Antibody Fv edits against a DUF306 protein surface

How does an antibody hold a surface that offers mostly glycines, small polar side chains and exposed backbone, with a few hydrophobic residues out on the loops? Hydrogen bonds there have to repay the cost of displacing water, and there is little bulk to pack against. That was the problem posed by this site on a DUF306 domain-containing protein from Marisediminicola antarctica. The structures and binding effects described here, however plausible, were all computed and not measured.

Target, possibly one domain of the protein: MSAALIGALALSGCAGVAGTTGESADGLHGQWLLVAGADKAGTIGLGHSAVTLSIDGEIGGGSTACNNYTIDLTGGPGAVEIAQIDNTGMICVPLSIMETERRYLAALATVTAAELAGDELRLTTDDIELRFVAWSNDVET

Starting Fv: VH: EVQLVESGGGLVQPGGSLRLSCAASGLKIIFQEMRWVRQAPGKGLEWVSLIMNNLNINYADSVKGRFIISRHNSKNILYLQMNSLRAEDTAVYFCARDGKQGSLDVWGQGTAVTVSA VL: DIQLTQSPSFLSASVGDRVTITCRASQGIYDYLAWYQQKPGRAPKLLIYAADKLQSGVPSRFSGSGSGTVFTLTISSLQPEDFATYYCQQNIYQSMTFGQGTKLEIK

Folding the sequences together gives this model.
Amino acid sequence: MSAALIGALALSGCAGVAGTTGESADGLHGQWLLVAGADKAGTIGLGHSAVTLSIDGEIGGGSTACNNYTIDLTGGPGAVEIAQIDNTGMICVPLSIMETERRYLAALATVTAAELAGDELRLTTDDIELRFVAWSNDVET
Amino acid sequence: EVQLVESGGGLVQPGGSLRLSCAASGLKIIFQEMRWVRQAPGKGLEWVSLIMNNLNINYADSVKGRFIISRHNSKNILYLQMNSLRAEDTAVYFCARDGKQGSLDVWGQGTAVTVSA
Amino acid sequence: DIQLTQSPSFLSASVGDRVTITCRASQGIYDYLAWYQQKPGRAPKLLIYAADKLQSGVPSRFSGSGSGTVFTLTISSLQPEDFATYYCQQNIYQSMTFGQGTKLEIK
């Protein structure tokens, strides 16, 4: 007799509502401009370079002033994994641009945590912090 | 399948304007370095313009001040606004994506622009 | 600007021939050289990037070599579909230029 009642409680559709909370990759969606970076060696000097990160689900990419790059991203707000960083591989001058690129991409590859607060995104791990602000990168004609 | 499709070419008088479009599928142009390259009848290839994710934009000297590259990220369309057109702007215009080490690994089929009285 | 000069400008050859096209840069560009094939009325198609790297989907009869200022494109056994115009291109430091082209015609 009681077995049928337990089966009905197992159908409590609260589990279905929990399934909608699994869309964490969309939580980081956006166009992001890097405003501060630090690694184990200290502050990553940005100079006048516009370092960007665009995220669209599990795919991302951006520019490092000299090169465009792409990433694969899993996770979302809270915890992330970034892999498969590729870039267009050009050389620019002054070479400080290339050092900024190297340090940024190396840092980006290691982050494990993501915090989204208003229009600010922070990607971090132990000794690394990358801070971004929301940004519009459409160009109107 | 990755595809770029240009449109908006045609016949225009000197001093006129024309806007070219490049619709992308199988790639998102926001993640790419995108270019316009042109080819005059019977001539070689000439780079025209570049747009990067971070809105770094460059033009060839021959078009600077007259042409404006832009994009619409959600529509996945690249644009080239061509103003103050001259006879020497007559060409087939291609959009293309940068590949590795400065190569262009995806090209559209081109759209023809003719500037004549 | 970095000028690219191709030689020869015209080449007449038969199916099965080995063909070599040369591209010379006005200054050193390391291996930042690409080769394209273009048929009449068609878009260019990337064959080789980074001087000697074969683009995906390109037949292995195409090969590239060189570095610095002198580069070659070789077609080891010419096929009917290879009659086209070939361009070299560089884009080091974002100063993109193309060679003037080499037209490969059937003999």

Numbering is sequential along each chain. Binder residues are marked VH or VL, and unmarked residues belong to the target. Each trial was made on the parent, meaning the best design up to that point.

1. VH F31T replaced a CDR-H1 ring that lay across S54, I59, G60 and G61. Once it was made, the binder was predicted to grip the target more loosely than the parent. Threonine kept the backbone hydrogen bond to N68 but none of the packing, and neighbouring hydrogen bonds went too. Glycines leave a strand flat and exposed, which probably suits a broad ring.

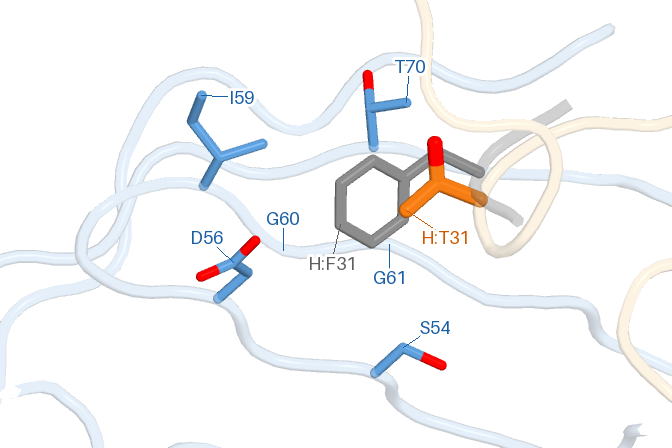
VH F31T beside target S54, I59, G60 and G61, with the old side chain gray, the new one orange and target residues blue. In every panel, a dashed line is a polar contact in that particular model; a bond that most other predictions lack is treated as absent in the text.

2. VH Q32F changed the next residue, which had only a backbone hydrogen bond to N68. Against the target, this variant was predicted to perform better, and it became the parent. Phenylalanine kept that bond and rested against T70. A nonpolar side chain may simply have suited this spot better than an amide.

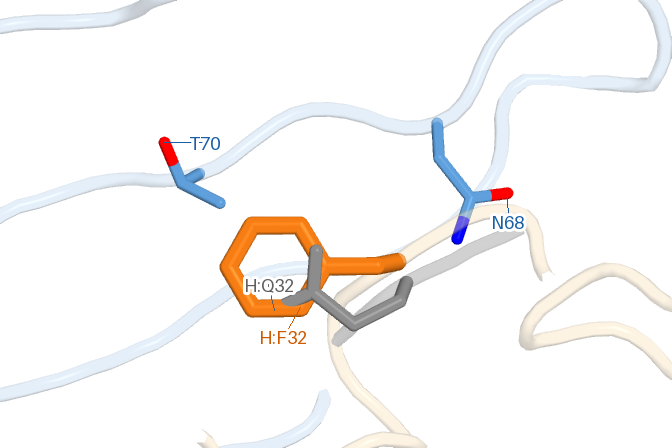
VH Q32F with target N68 and T70.

3. VH I30Q/F31I/K100S altered the ring over the glycines, its neighbour that grazed N137, and a CDR-H3 lysine that brushed D86 and T88. In this variant, the modelled bond with the target was weaker than in the parent. VH Q30 gained a backbone hydrogen bond to N137, but VH I31 covered only G60 and G61, giving up S54 and I59. That echoed trial 1, although the edits were not separated.

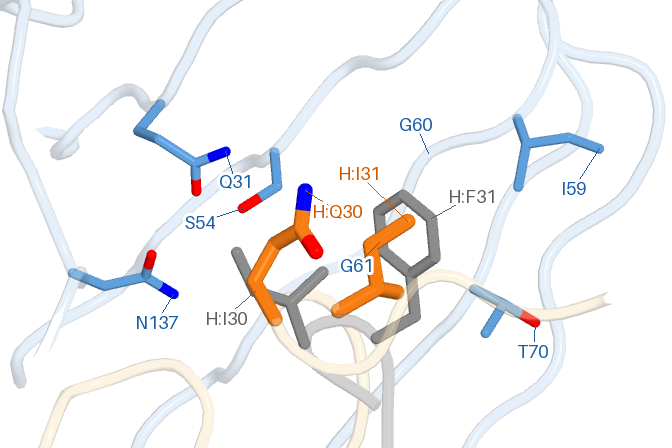
VH I30Q/F31I near target S54, I59, G60, G61 and N137.

4. VH N54S/N56W came with VL I92F. In CDR-H2, VH N54 had hydrogen-bonded to A50 and S63, and VH N56 to the A65 backbone, while VL I92 lay against I91. Following these edits, the complex was predicted to be about equally stable, and the parent stayed. VH S54 shifted to N137, the tryptophan found no steady partner, and VL F92 only grazed the target. New contacts, including VH I51 on V139, may have offset the losses.

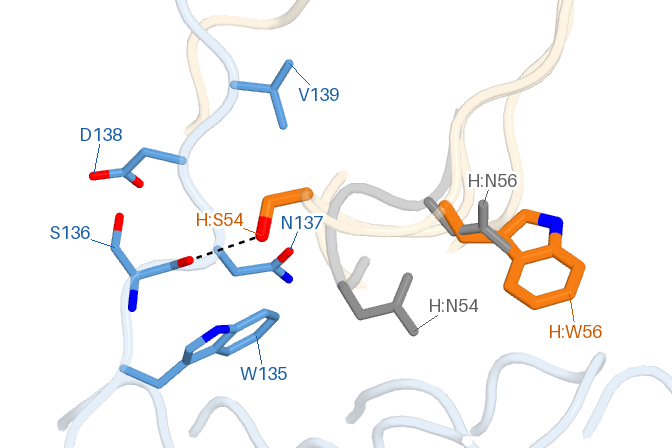
VH N54S/N56W near target W135 through V139, with the parent laid onto the variant's pose.

5. VH M52P/N54P and VL I92G replaced a methionine lying on C66, N67 and N68, the asparagine at A50 and S63, and the isoleucine on I91. The predicted outcome was a large loss of affinity. The variant could not be placed reliably, so its contacts were unknown. Proline restricts the backbone and lacks an amide hydrogen, making a distorted CDR-H2 one plausible cause.

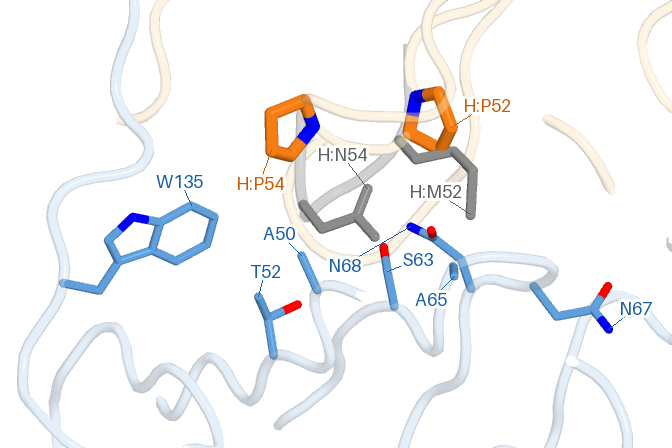
VH M52P/N54P laid onto the parent's pose, near target A50, S63, N67 and N68.

6. VH E33N was paired with VL Y32V. The glutamate had hydrogen-bonded to T88 and the N68 backbone, while the CDR-L1 tyrosine bonded to the G89 backbone and leaned on I91. Once both were made, the expected grip was looser than the parent's. VH N33 held N68 but not T88, and VL V32 hardly reached I91. Both shorter side chains apparently let go of the same target loop.

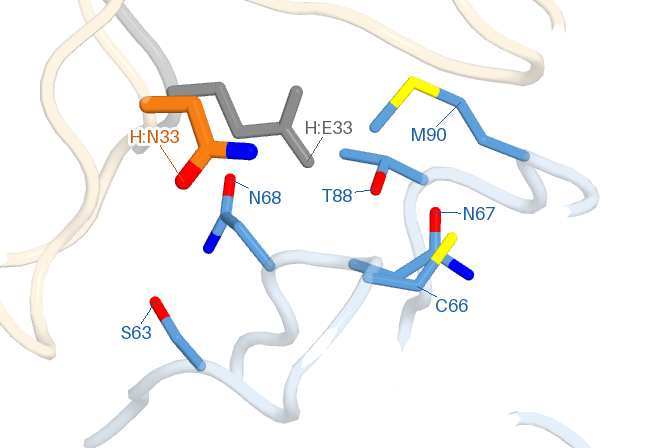
VH E33N with target N67, N68, T88 and M90.

7. VH F32I exchanged the residue that touched T70 and made a backbone hydrogen bond to N68. Against the target, the variant was computed to perform on par with the parent, and phenylalanine stayed. Isoleucine only skimmed N68, and VH E33 lost its hydrogen bonds while VH N53 and VH N54 gained others. The T70 contact therefore looked dispensable, with either hydrophobic residue acceptable.

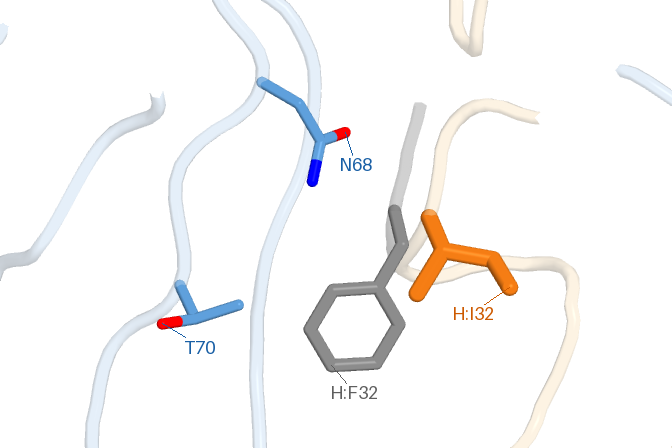
VH F32I with target N68 and T70.

8. VH R35F, at a position with no steady target contact, accompanied VL Y32V, which again removed the tyrosine on G89 and I91. In this variant, the predicted bond was far weaker than in the parent. Neither new residue held the target, and VH F31 and VH F32 lost their backbone bonds to N68. Besides the missing tyrosine, the arginine may have mattered by supporting the binder's own loops.

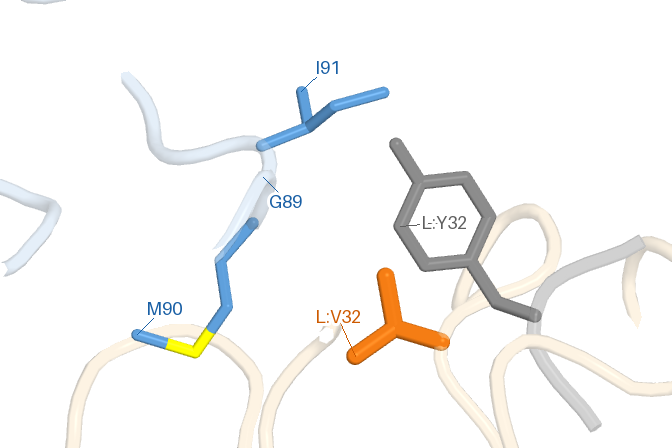
VL Y32V facing target G89, M90 and I91.

9. VL Y32S/Y93F changed that same tyrosine and another in CDR-L3 that only brushed I91. Following these edits, the modelled complex was much less stable than the parent's. VL F93 gained a backbone bond with I91 and contact with V93, but VL S32 touched nothing steadily. Serine has a hydroxyl without tyrosine's reach or flat face, so it was the likelier culprit.

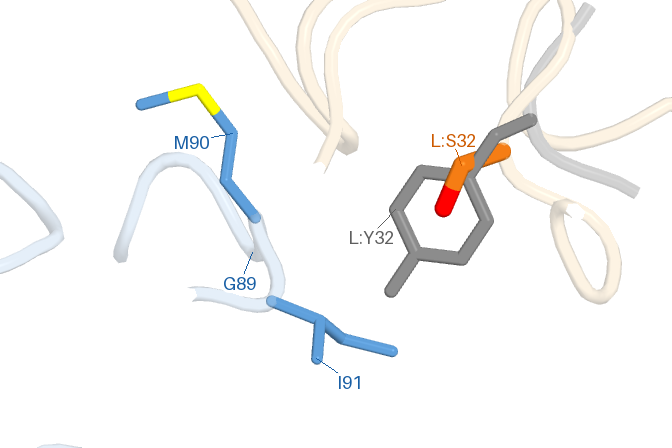
VL Y32S facing target G89, M90 and I91.

10. VH L55R/G102A replaced a CDR-H2 leucine on N137 and V139 and a CDR-H3 glycine just within reach of T88 and M90. The predicted outcome was a gain of affinity, and both edits entered the parent. Arginine kept the leucine's contacts, added W135 and hydrogen-bonded to the S136 backbone, while alanine met M90. A long aliphatic stem with a polar tip plausibly suited the target's C-terminal stretch, but neither edit was tested alone.

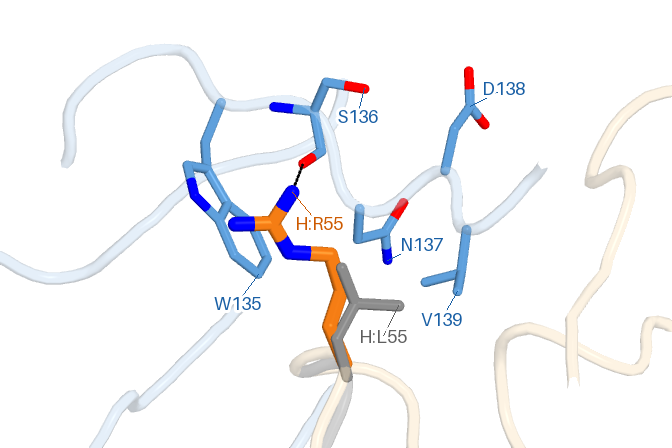
VH L55R along target W135, S136, N137 and V139.

11. VH F31H/R35K changed the ring on S54, I59, G60 and G61 and the arginine, which now grazed M90. Once these were made, the binder was predicted to grip far more loosely than the parent. No dependable structure emerged to explain it. Although both swaps looked conservative, histidine is smaller and more polar than phenylalanine, and lysine cannot reproduce arginine's hydrogen bonding, so either could have contributed.

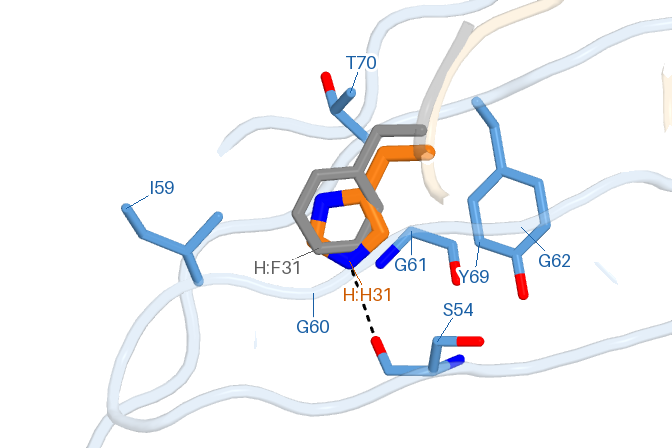
VH F31H near target S54, I59, G60 and G61.

12. VH E33M replaced the glutamate that hydrogen-bonded to N68 and T88 and also touched M90. Against the target, this variant was predicted to perform worse than the parent. Methionine touched the same residues without the hydrogen bonds, and VH N53 lost its bonds to T52 and S54. A long, flexible nonpolar chain apparently did not repay those losses.

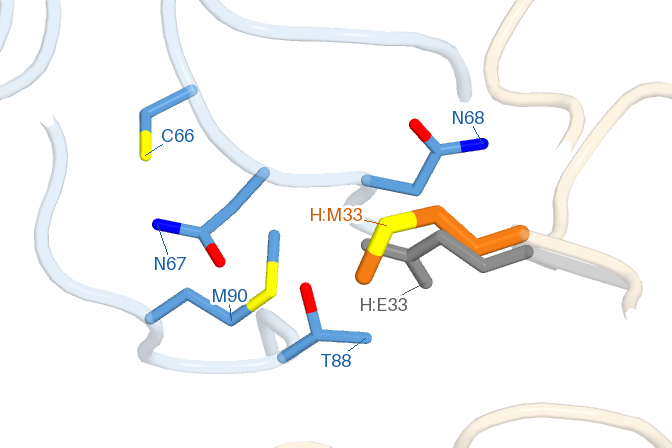
VH E33M with target N68, T88 and M90.

13. VH E33S/R35I and VL N91Y changed that glutamate on N68 and T88, plus two residues at the fringe of M90. In this variant, the computed bond was far weaker than in the parent. VH S33 bonded to N68 but lost T88 and M90, VH I35 had no steady contact, and VL Y91 settled on M90. Every variant lacking VH R35 had fared much worse, suggesting a structural role, though it was never edited alone.

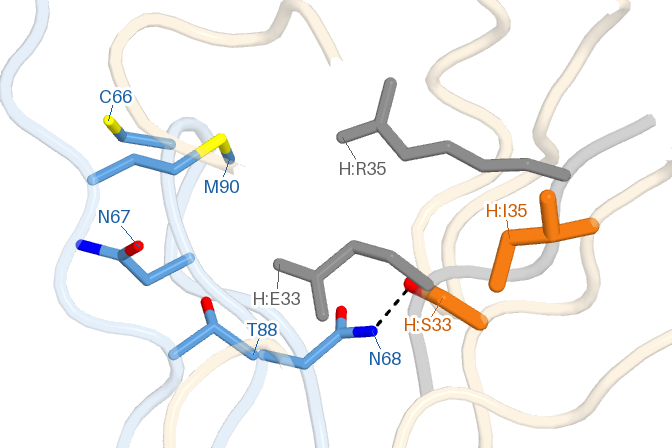
VH E33S/R35I with target N68, T88 and M90.

14. VH N53S shortened a CDR-H2 asparagine that sat over G62 and hydrogen-bonded to T52 and S54. Following this edit, the complex was predicted to be less stable than the parent's. Serine stayed on G62 and bonded to N68, but gave up T52 and S54 and the backbone bond to S63. The amide probably bridged the target's hydroxyls in a way serine could not.

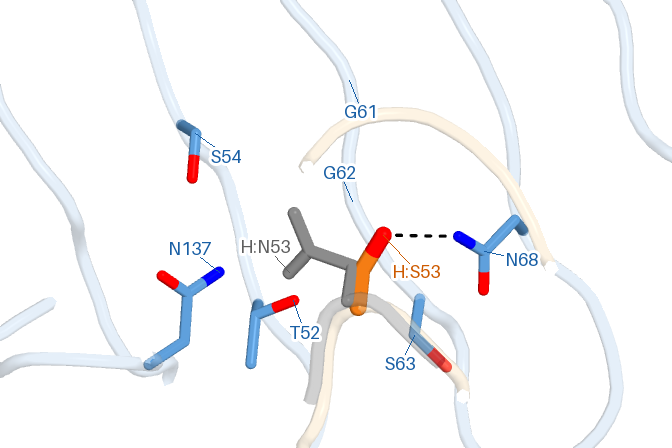
VH N53S among target T52, S54, G62, S63 and N68.

15. VH I30Y/N53R/N54Y replaced an isoleucine on N137 and the asparagines that bonded to A50, T52, S54 and S63. The predicted outcome was a large loss of affinity relative to the parent. No trustworthy binding geometry was found, so any reason was a guess. The asparagines had sat close against the target, probably leaving little room for bulkier residues.

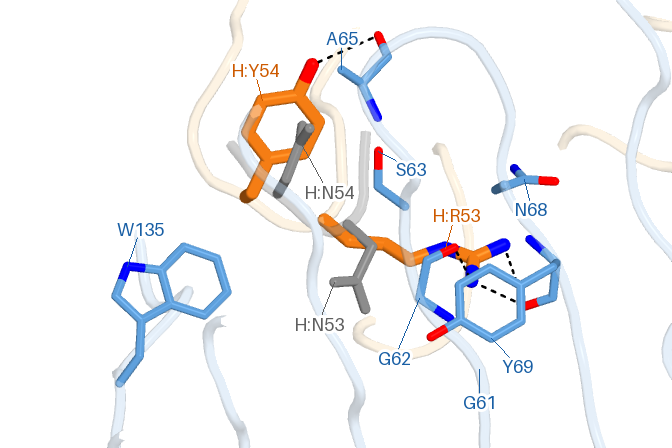
VH N53R/N54Y near target G61, G62, S63, N68 and W135.

16. VH E33I/M34S/A102G replaced the glutamate on N68, T88 and M90, changed a methionine with no steady target contact, and returned the alanine on M90 to glycine. Once these were made, the binder was predicted to grip more tightly than the parent, and all were kept. VH I33 lay against N67 and N68, VH S34 stayed off the target, and VH F31 extended to D56. Compact, branched isoleucine may have fitted where methionine had not, but the companion edits could equally have helped by resettling the loops.

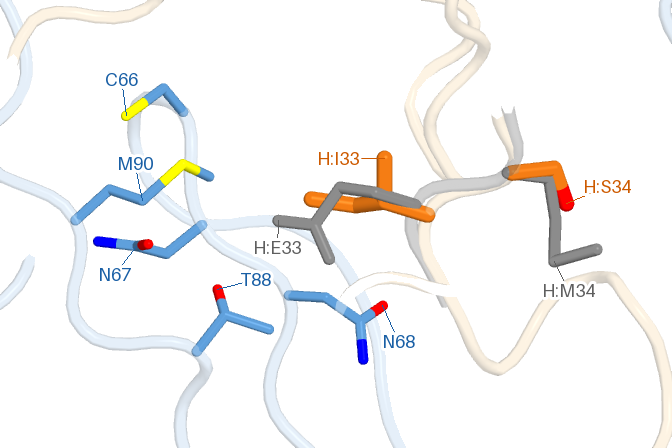
VH E33I/M34S with target C66, N67, N68, T88 and M90.

The best design came from trial 16 and carried VH Q32F/E33I/M34S/L55R, with VL unchanged. It was predicted to bind far better than the starting Fv, and its interface was modelled with confidence.

Final Fv: VH: EVQLVESGGGLVQPGGSLRLSCAASGLKIIFFISRWVRQAPGKGLEWVSLIMNNRNINYADSVKGRFIISRHNSKNILYLQMNSLRAEDTAVYFCARDGKQGSLDVWGQGTAVTVSA VL: DIQLTQSPSFLSASVGDRVTITCRASQGIYDYLAWYQQKPGRAPKLLIYAADKLQSGVPSRFSGSGSGTVFTLTISSLQPEDFATYYCQQNIYQSMTFGQGTKLEIK

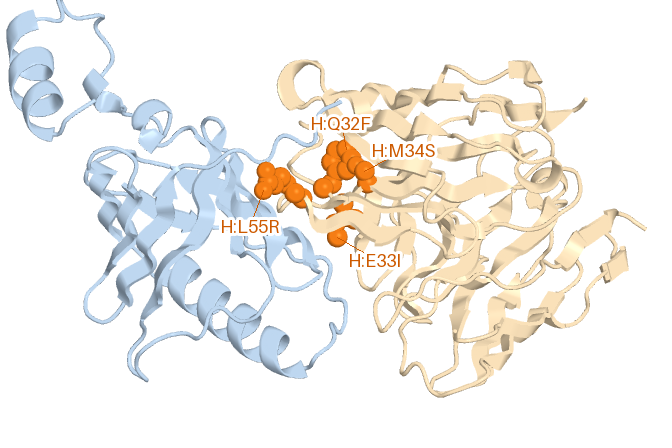
The whole final complex, with the target pale blue, the binder pale orange and side chains that differ from the start as orange spheres.

For this target, the predictions favored broad rings on the exposed patches: phenylalanine at VH 31 over G60 and G61, and tyrosine at VL 32 along G89, M90 and I91, though the latter was only edited in combination. They favored asparagine at VH 53 to bridge T52 and S54, and a hydrophobic residue at VH 32. Arginine at VH 55, beside W135, and isoleucine at VH 33, on N67 and N68, each arrived in a favorable set of edits. The salt bridge from VH K28 to D56 and the framework contacts along N137 to V139 also appeared in the final interface but went untested.

The predictions argued against smaller residues at VH 31 or VL 32, against methionine alone at VH 33, and against combinations placing prolines or several bulky residues at VH 52 to 54. They also favored keeping VH R35, even though it scarcely met the target.